Designing a minibinder for a bacterial CdiA-CT ribonuclease domain

How does a small protein hold on to a surface where acids, bases and greasy side chains lie close together? Each charge it covers gives up water and needs something in return, while each nonpolar patch calls for a matching shape. That was the problem posed by our target, a bacterial CdiA-CT RNase A domain-containing protein. Nothing was measured at the bench: every structure and effect on binding was computed.

The target sequence: MPITVAGDDLNVKSVDWDHLLTQHGLEGCNAAMTSGWQRKSKWYDAKGEEGIKEEVNRAFDMFRQHAKQQGTVTLQQDGDGRSVVDVDVQEAVGTGLSGSQTTHVRLVLEVKHSGDTHIVTAFPL

The starting minibinder, 63 residues long: QKYTVYIDDESLQYMIGEAAIEDENGNVTVESLPLYDVPKEKRKEAFIKFLKEQGYDAEEYNQ

The predicted pose of the binder on its target:
């Protein structure tokens, strides 16, 4: 069931930072490939955890500004009320699943009709 | 041709399943499938079926 919200109402209520940083940002995703480790997209972490948080927040702000420019946004939802938004932040943020550098961020969101948003995870695409 | 298929199990928790497909020469491609209409517990089975239909039939699917 799609959800439609006013761009002006979009706001971040919470972010699952522990999940996001564990899965894509720190040593977990860089584990050796010697035993068939699952390939993951990875944030560049040269500026540490704070740098990754800045990129995530910037990606959401760009999504929000686009939605405000359009007035409303309509998002597809899965059975848990989660939506996916892909944002080009126009600077290299990390490597995608292929291992290639990317400027694109995927946001996994839970958006309420109020516009209150939980960021479930975010990663380079 | 033999493939090593790495399904991103985290992606199966969200709307769009993704897998990295590595061929015998080490070339990697990414396959994606929207799964928002599939119950979470059935998504991996559906995605493996899709990958086999695309020709990526592997003896095992890694994560």
């Amino acid at each position: 069931m799609p959800i439609t919200v006013a761009g002006d109402d979009l706001n971040v209520k919470s972010v699952d930072w522990d999940h996001l940083l564990t899965q894509h940002g720190l040593e977990g995703c860089n584990a050796a490939m010697t035993s068939g480790w699952q390939r993951k997209s990875k944030w560049y972490d040269a500026k540490g955890e704070e740098g990754i948080k800045e990129e995530v927040n910037r990606a959401f702000d760009m999504f929000r500004q686009h939605a405000k420019q359009q007035g409303t946004v309509t998002l597809q939802q899965d059975g848990d009320g989660r939506s996916v938004v892909d944002v080009d932040v126009q600077e290299a943020v990390g490597t995608g699943l292929s291992g290639s550098q990317t400027t694109h961020v995927r946001l996994v969101l839970e958006v309420k009709h109020s516009g209150d948003t939980h960021i479930v995870t975010a990663f380079p695409l | 041709q033999k493939y090593t298929v790495y399904i991103d199990d985290e992606s199966l928790q969200y709307m769009i399943g993704e897998a990295a497909i590595e061929d015998e020469n080490g070339n990697v491609t990414v396959e994606s499938l929207p799964l928002y209409d599939v119950p979470k517990e059935k998504r991996k089975e559906a995605f493996i079926k899709f990958l086999k239909e695309q020709g990526y039939d592997a003896e095992e699917y890694n994560q």

Each trial made one or two swaps in the best design so far, which I will call the reference.

The first trial combined D8K and D9P. The binder's Asp8, in a loop, formed a salt bridge with target Lys40, while Asp9, in the first helix, had no lasting partner. The variant was predicted to perform far worse than the reference, and it could not be placed reliably on the target. Lysine facing lysine probably caused repulsion, although the proline may also have disturbed the backbone.

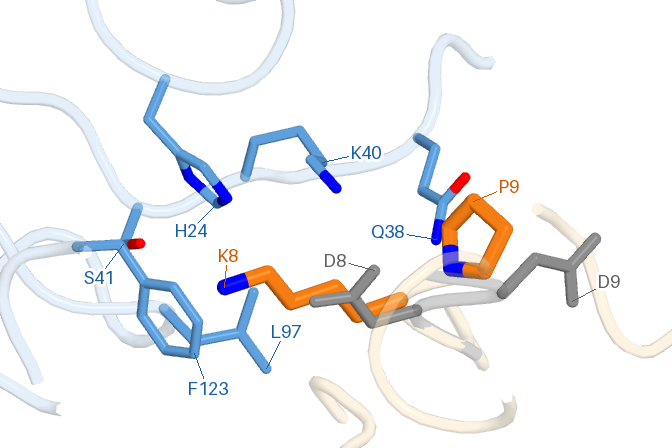
D8K and D9P overlaid on the earlier pose near target Lys40, with old side chains gray, new ones orange and target residues blue. Dashes in these pictures mark polar contacts in a single prediction; a bond that most other predictions lack is treated as absent in the text.

Next came I7L with E10S. The binder's loop residue Ile7 made no regular contact, but Glu10, in the first helix, hydrogen-bonded to target His19 and His24 and paired with target Lys40. The swaps appeared to impair predicted binding, leaving the pose uncertain. Serine, short and neutral, presumably could not replace that carboxylate, though it was not tested alone.

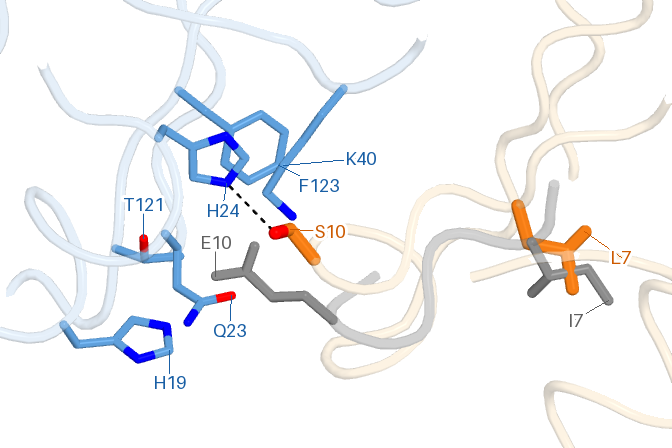
E10S and I7L, with target His19, His24 and Lys40.

Trial 3 made Y14I and I16A in one binder loop. Tyr14 lay against target Arg82, Val108, Val120 and Thr121, and Ile16 grazed target Val84 and Arg106. The variant showed poorer computed binding and no dependable pose. Both swaps removed bulk, and either could have spoiled the fit.

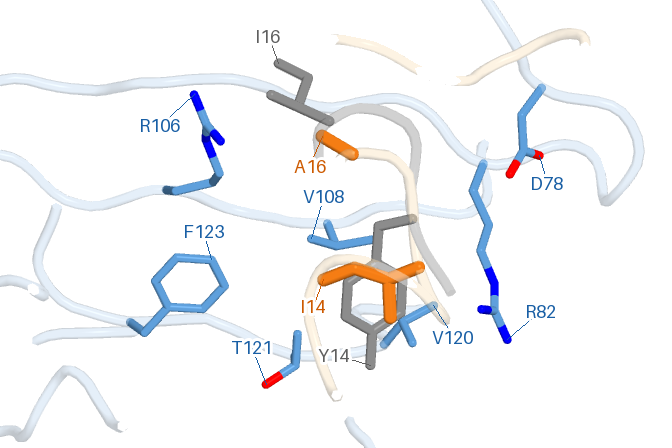
Y14I and I16A, with target Arg82, Arg106, Val108 and Thr121.

Trial 4 paired Y6T with K40D. The binder's Tyr6, on the first strand, brushed target Gln38 and Arg39, while the binder's own Lys40, in the second helix, formed a salt bridge with target Asp80. The predicted verdict was a weaker binder, with no clear placement. Setting acid against acid was a plausible cause, but losing the aromatic ring may have mattered too.

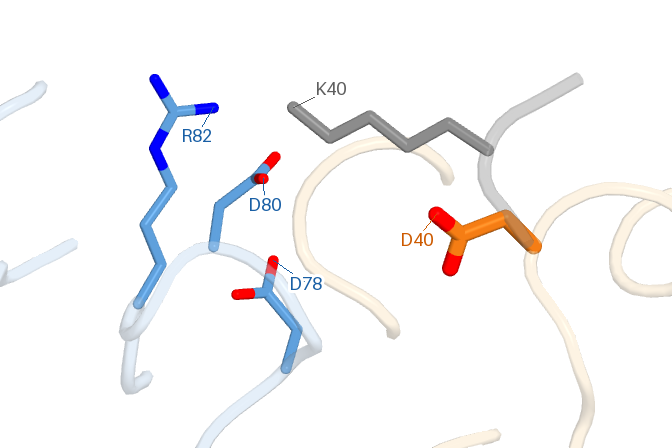
K40D, with target Asp78, Asp80 and Arg82.

Trial 5 introduced G17P in a binder loop and E31L on the third strand. Neither old residue touched the target consistently. This variant was predicted to perform better than the reference and took its place. The new residues made no lasting contact either, and binder Lys40 stopped packing against target Asp80, so the contacts did not explain the gain. Proline may have stiffened the loop, but the swaps were never separated.

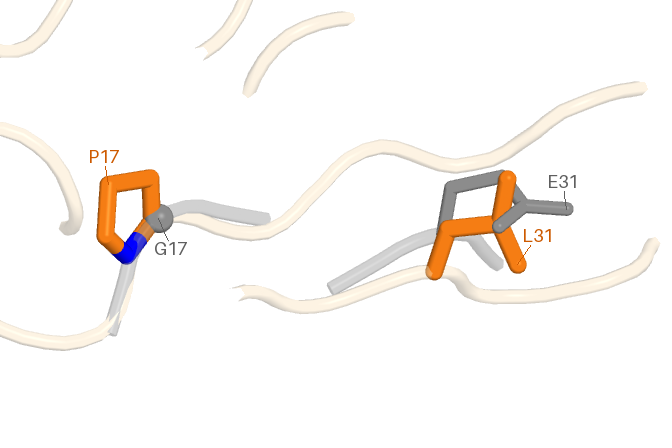
G17P and E31L, with no target residue near enough to draw.

Then came A20G and V28A. The binder's Ala20, on the second strand, rested on target Leu97, and Val28, on the third, rested on target Ser98. In the model, the pair appeared to impair binding severely, and no trustworthy pose emerged. Trimming these side chains probably cost packing, and glycine may also have loosened the sheet.

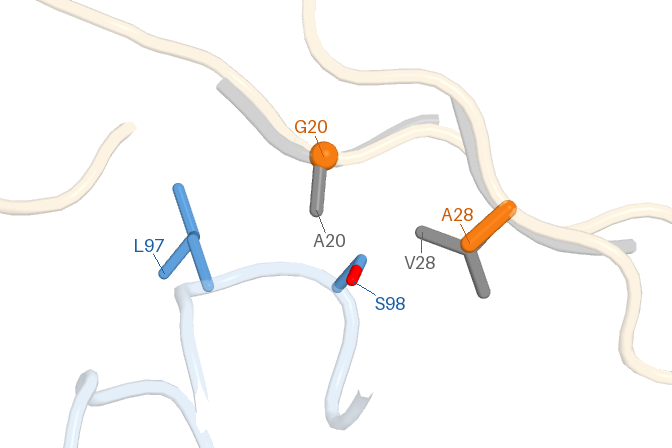
V28A and A20G overlaid on the earlier pose, with target Leu97 and Ser98.

Trial 7 combined M15P with Q63N. The binder's loop residue Met15 lay against target Asp78, Ser83 and Val84, while its terminal Gln63 had no regular partner. The variant showed far better predicted binding and became the reference. Pro15 sat against target Asp78, Arg82 and Val84. Binder Tyr36 gained packing with target Gln77 and Asp78, and binder Glu18 traded a salt bridge with target Arg106 for contact with Leu97. Proline restricts the backbone and may have held the loop in a useful shape, though a contribution from Asn63 could not be excluded.

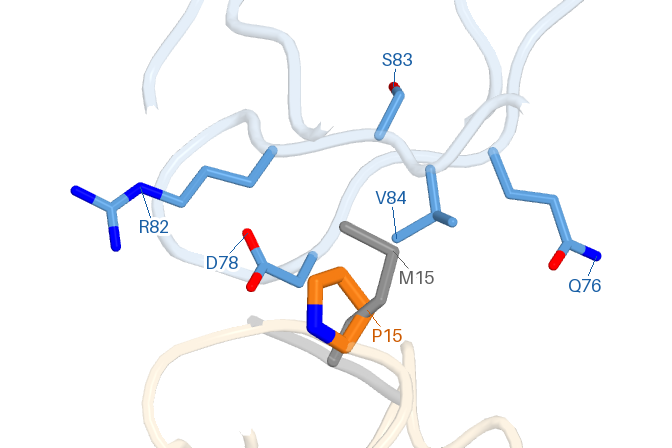
M15P, with target Asp78, Arg82, Ser83 and Val84.

Trial 8 made D8V and E10N. Both binder acids paired with target Lys40, and Glu10 also hydrogen-bonded to target His19 and His24. The computed verdict was a greatly impaired binder, without a reliable pose. Removing the negative charges likely left this lysine and histidine patch poorly matched.

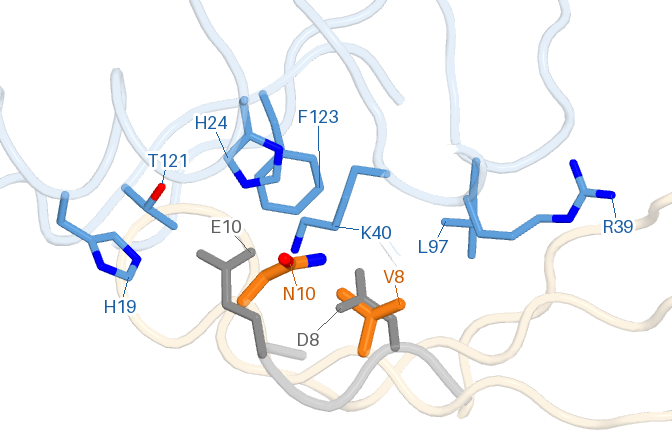
E10N and D8V overlaid on the earlier pose, with target His19, His24 and Lys40.

Q13N and Y14Q followed. The binder's Gln13, in the first helix, made a backbone hydrogen bond with target Arg82. Its Tyr14 hydrogen-bonded to target His19 and covered Val108, Val120 and Thr121. The variant was predicted to do far worse than the reference, and its placement was unresolved. A polar glutamine probably suited those valines badly, although asparagine could also have weakened the helix.

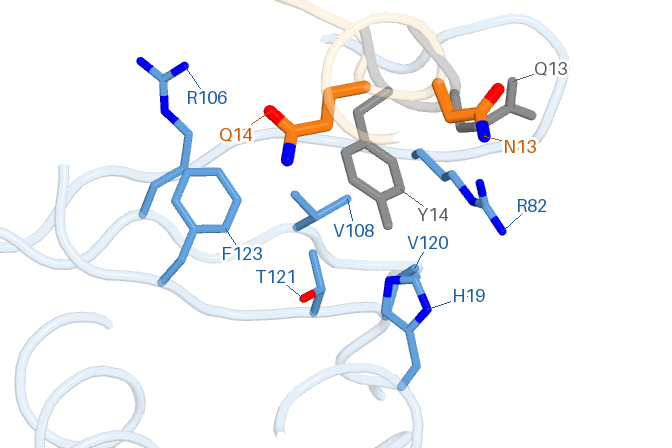
Y14Q and Q13N overlaid on the earlier pose, with target His19, Arg82, Val108 and Val120.

Trial 10 was E60D, at a binder loop position with no persistent target contact. It appeared to have essentially no effect on predicted binding, and the reference stayed. The shorter acid kept the charge and likewise found no partner.

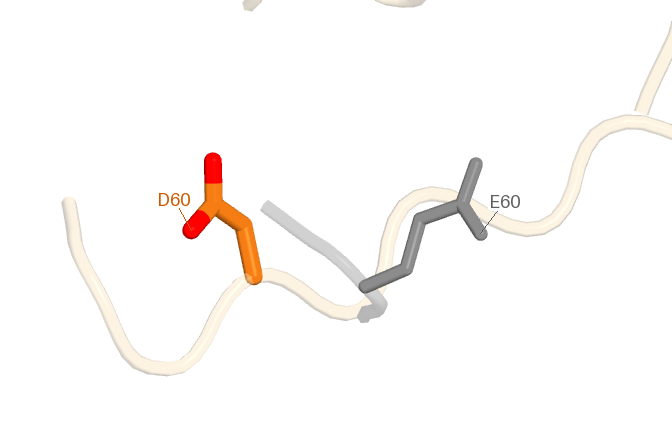
E60D, with no target residue within drawing range.

Trial 11 tried A20H, where the binder's small alanine met target Leu97. The variant showed poorer modelled binding. His20 touched target Arg39 and Leu97 and hydrogen-bonded to the Leu97 backbone, and binder Glu18 regained its bridge to target Arg106. However, binder Ile16 and Val28 lost their packing against target Arg106 and Ser98, respectively. The larger ring may have made its own contacts at the expense of the surrounding fit.

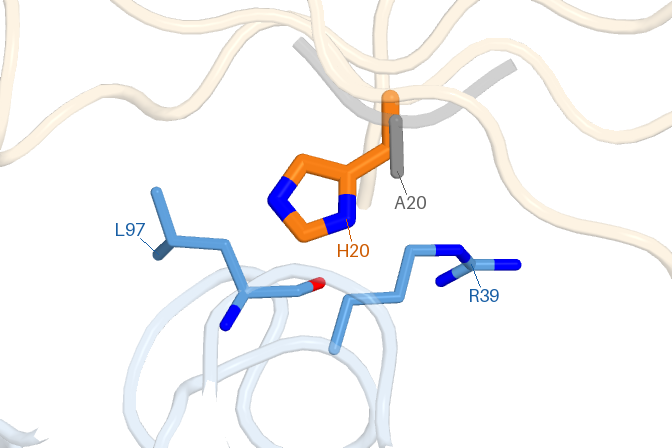
A20H, with target Arg39 and Leu97.

Trial 12, Y61E, replaced a binder loop tyrosine that had no stable contact with the target. The predicted verdict was a roughly equivalent binder, and the swap was not kept. Glutamate did not engage the target either, which probably explained why so different a side chain mattered so little.

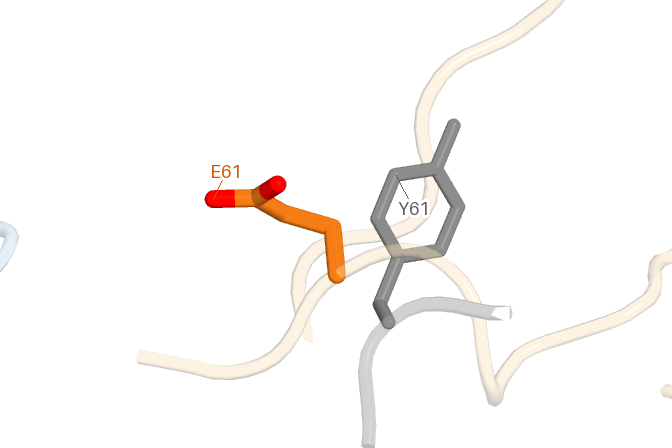
Y61E, with no target residue close enough to show.

Trial 13 made Y14L. The binder's tyrosine still hydrogen-bonded to target His19 and lay over Val108, Val120 and Thr121. The variant was predicted to outperform the reference and was carried forward. Leu14 nestled against target Val108, Thr121 and Phe123, and binder Arg43 gained packing with target Asp78. The tyrosine's hydrogen bond was gone, as was that between binder Gln13 and target Arg82. A well-shaped nonpolar side chain thus seemed to count for more than those bonds. Isoleucine in trial 3 was nonpolar too, but it branched differently and came with I16A.

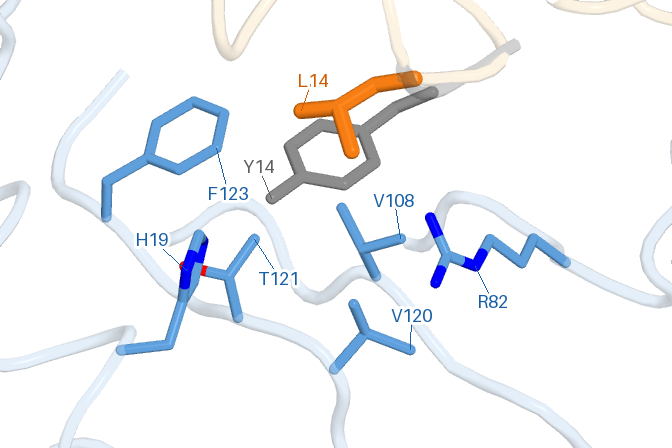
Y14L, with target His19, Val108, Thr121 and Phe123.

Next was Y36L. The binder's loop residue Tyr36 lay along target Gln76, Gln77, Asp78 and Val84 and hydrogen-bonded to the Val84 backbone. The swap appeared to leave computed binding about the same and was not adopted. Leu36 kept the contacts from Gln76 to Asp78 but lost Val84, and binder Arg43 no longer packed against target Asp78. The ring and its hydrogen bond were apparently dispensable.

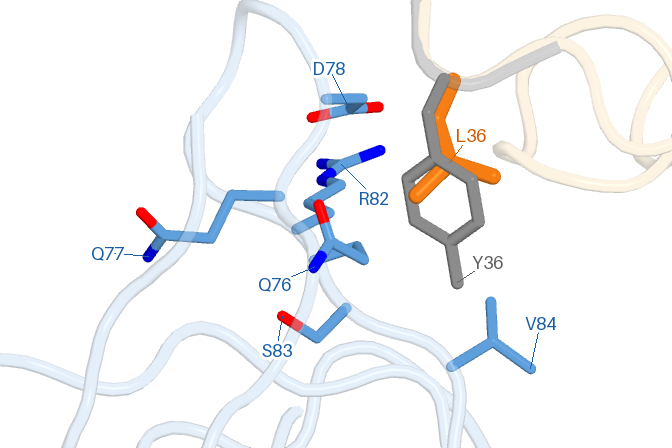
Y36L, with target Gln76, Gln77, Asp78 and Val84.

Trial 15 put V30R on the binder's third strand, where valine sat against target Leu97 and Ser98. The variant showed much poorer predicted binding. Arg30 left both for target Leu125, touching it and hydrogen-bonding to its backbone, while binder Ala20 gained contact with target Leu97. A long, charged side chain was seemingly a poor substitute for compact nonpolar packing.

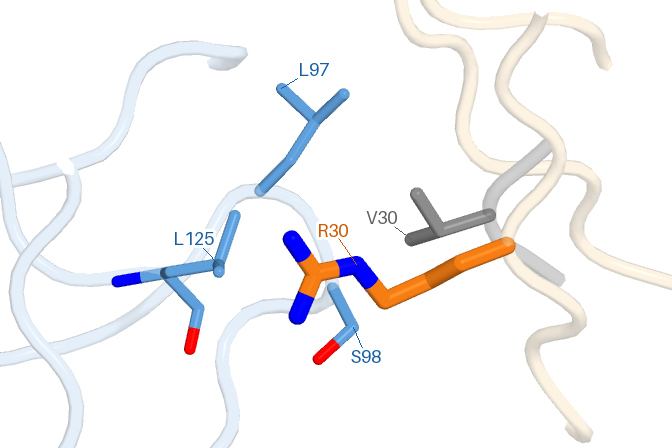
V30R, with target Leu97, Ser98 and Leu125.

Trial 16 joined A19V to Y36W. The binder's Ala19, on the second strand, only skimmed target Leu97, and Tyr36 held its place along target Gln76 to Asp78 and Val84. The modelled verdict was an impaired binder. Val19 remained marginal, while Trp36 added target Ser83 but lacked the hydrogen bond. Binder Glu18 lost target Leu97, and binder Lys40 went from a salt bridge to simple packing with target Asp80. Since leucine had managed without the hydrogen bond, extra bulk at either position was the likelier cause.

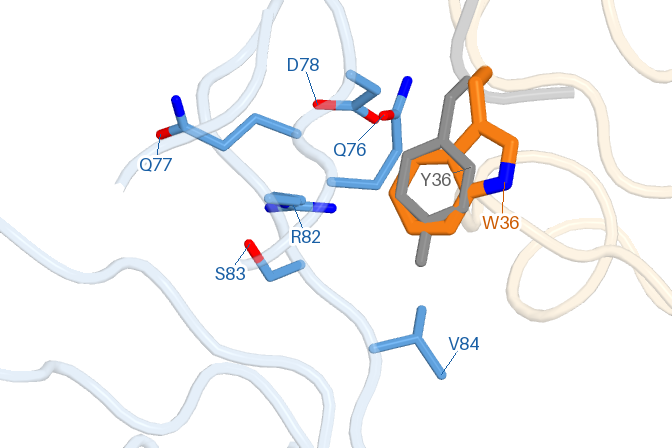
Y36W, with target Gln76, Asp78, Ser83 and Val84.

Trial 17 made E22Q and K40W. The binder's Glu22, on the second strand, formed a salt bridge with target Arg39, as its Lys40 did with target Asp80. The variant was predicted to perform worse than the reference. Both new residues only grazed those partners, and despite some contacts gained elsewhere, binder Leu14 lost target Phe123. The missing charge pairs probably mattered, though their separate shares were unknown.

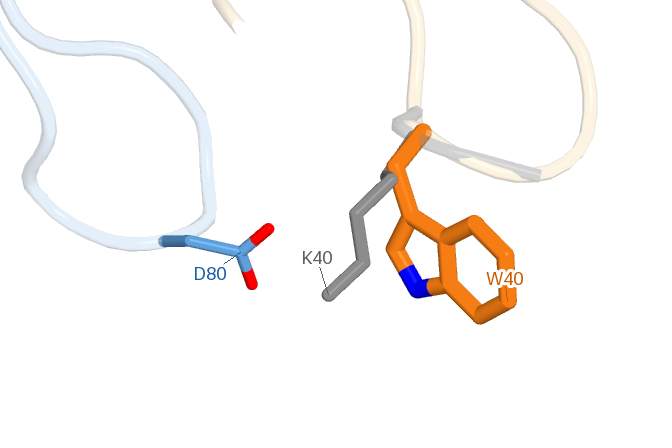
K40W, with target Asp80.

Trial 18 placed E10Q and Q13W in the binder's first helix. Glu10 hydrogen-bonded to target His19 and His24 and leaned on Gln23, while Gln13 by now only brushed target Arg82. The swaps appeared to weaken predicted binding. Trp13 made a backbone hydrogen bond with Arg82, but Gln10 scarcely reached the histidines. This suggested that an amide could not stand in for the carboxylate, although the tryptophan may have contributed.

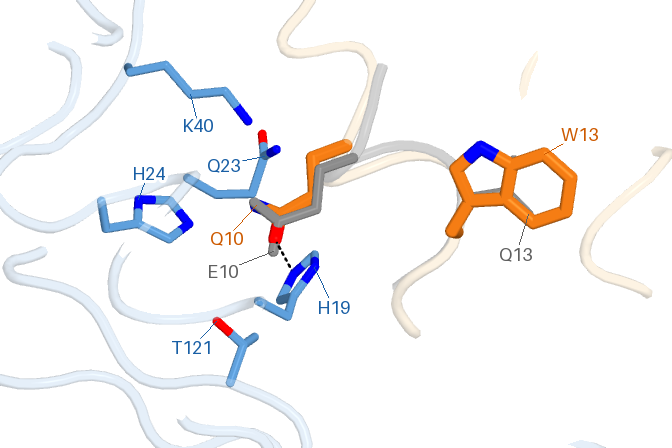
E10Q and Q13W, with target His19, Gln23 and His24.

Trial 19 was E18I, on the binder's second strand, where glutamate lay against target Leu97. The variant showed poorer computed binding. Ile18 kept Leu97 and reached target Phe123, but binder Leu14 lost Phe123, and binder Arg43 lost its packing with target Asp78. The isoleucine may have competed with Leu14 for the same surface.

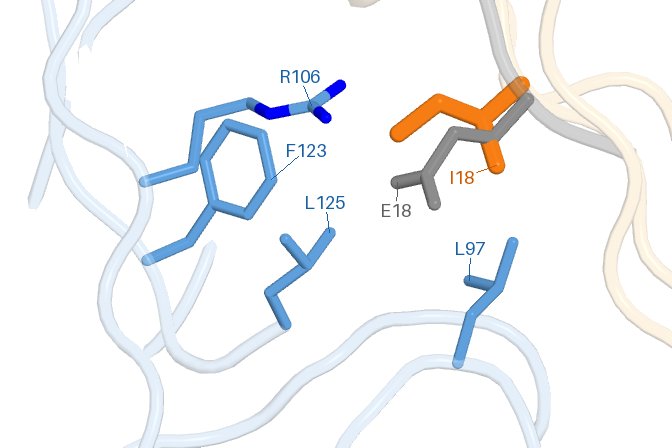
E18I, with target Leu97, Arg106 and Phe123.

The best design overall was therefore the one from trial 13, carrying Y14L, M15P, G17P, E31L and Q63N. It was predicted to bind far better than the starting design, and its interface was modelled with confidence.

Its sequence: QKYTVYIDDESLQLPIPEAAIEDENGNVTVLSLPLYDVPKEKRKEAFIKFLKEQGYDAEEYNN

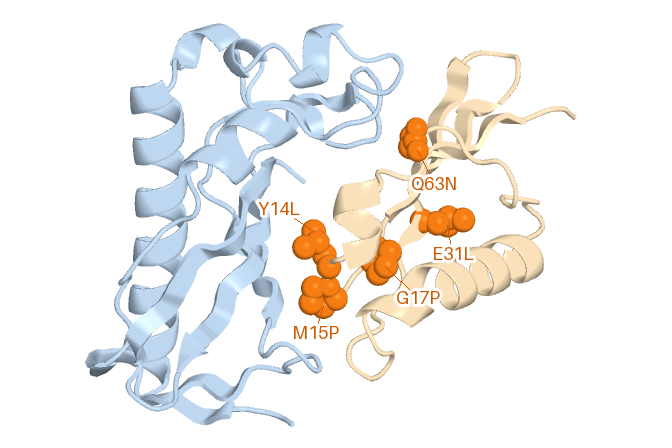
The whole final complex, with the target pale blue, the binder pale orange and side chains that differ from the start as orange spheres.

So what did this target want from a binder? The predictions favored a nonpolar, probably stiff loop: leucine at binder position 14 against target Val108, Thr121 and Phe123, proline at 15 against target Asp78, Arg82 and Val84, and isoleucine at 16 beside target Val84 and Arg106. The prolines at 15 and 17 both accompanied gains, though neither was tested alone. Near target Leu97 and Ser98, the preference was for compact side chains, with alanine at binder position 20 and valines at 28 and 30. At binder position 36, tyrosine or leucine served about equally against target Gln76 to Asp78.

Around that packing, the predictions favored keeping the charged partners, mostly on the evidence of paired swaps. Binder Asp8 faced target Lys40, binder Glu10 met target His19 and His24, and binder Glu22 paired with target Arg39. The binder's Lys40 and its untested Arg43 answered target Asp80 and Asp78. The changes to avoid were neutralizing or reversing those charges, trimming or enlarging the compact strand residues, and crowding Leu14 with another hydrophobic side chain. A new hydrogen bond or contact did not improve predicted binding when it displaced the packing around target Leu97, Ser98 and Phe123.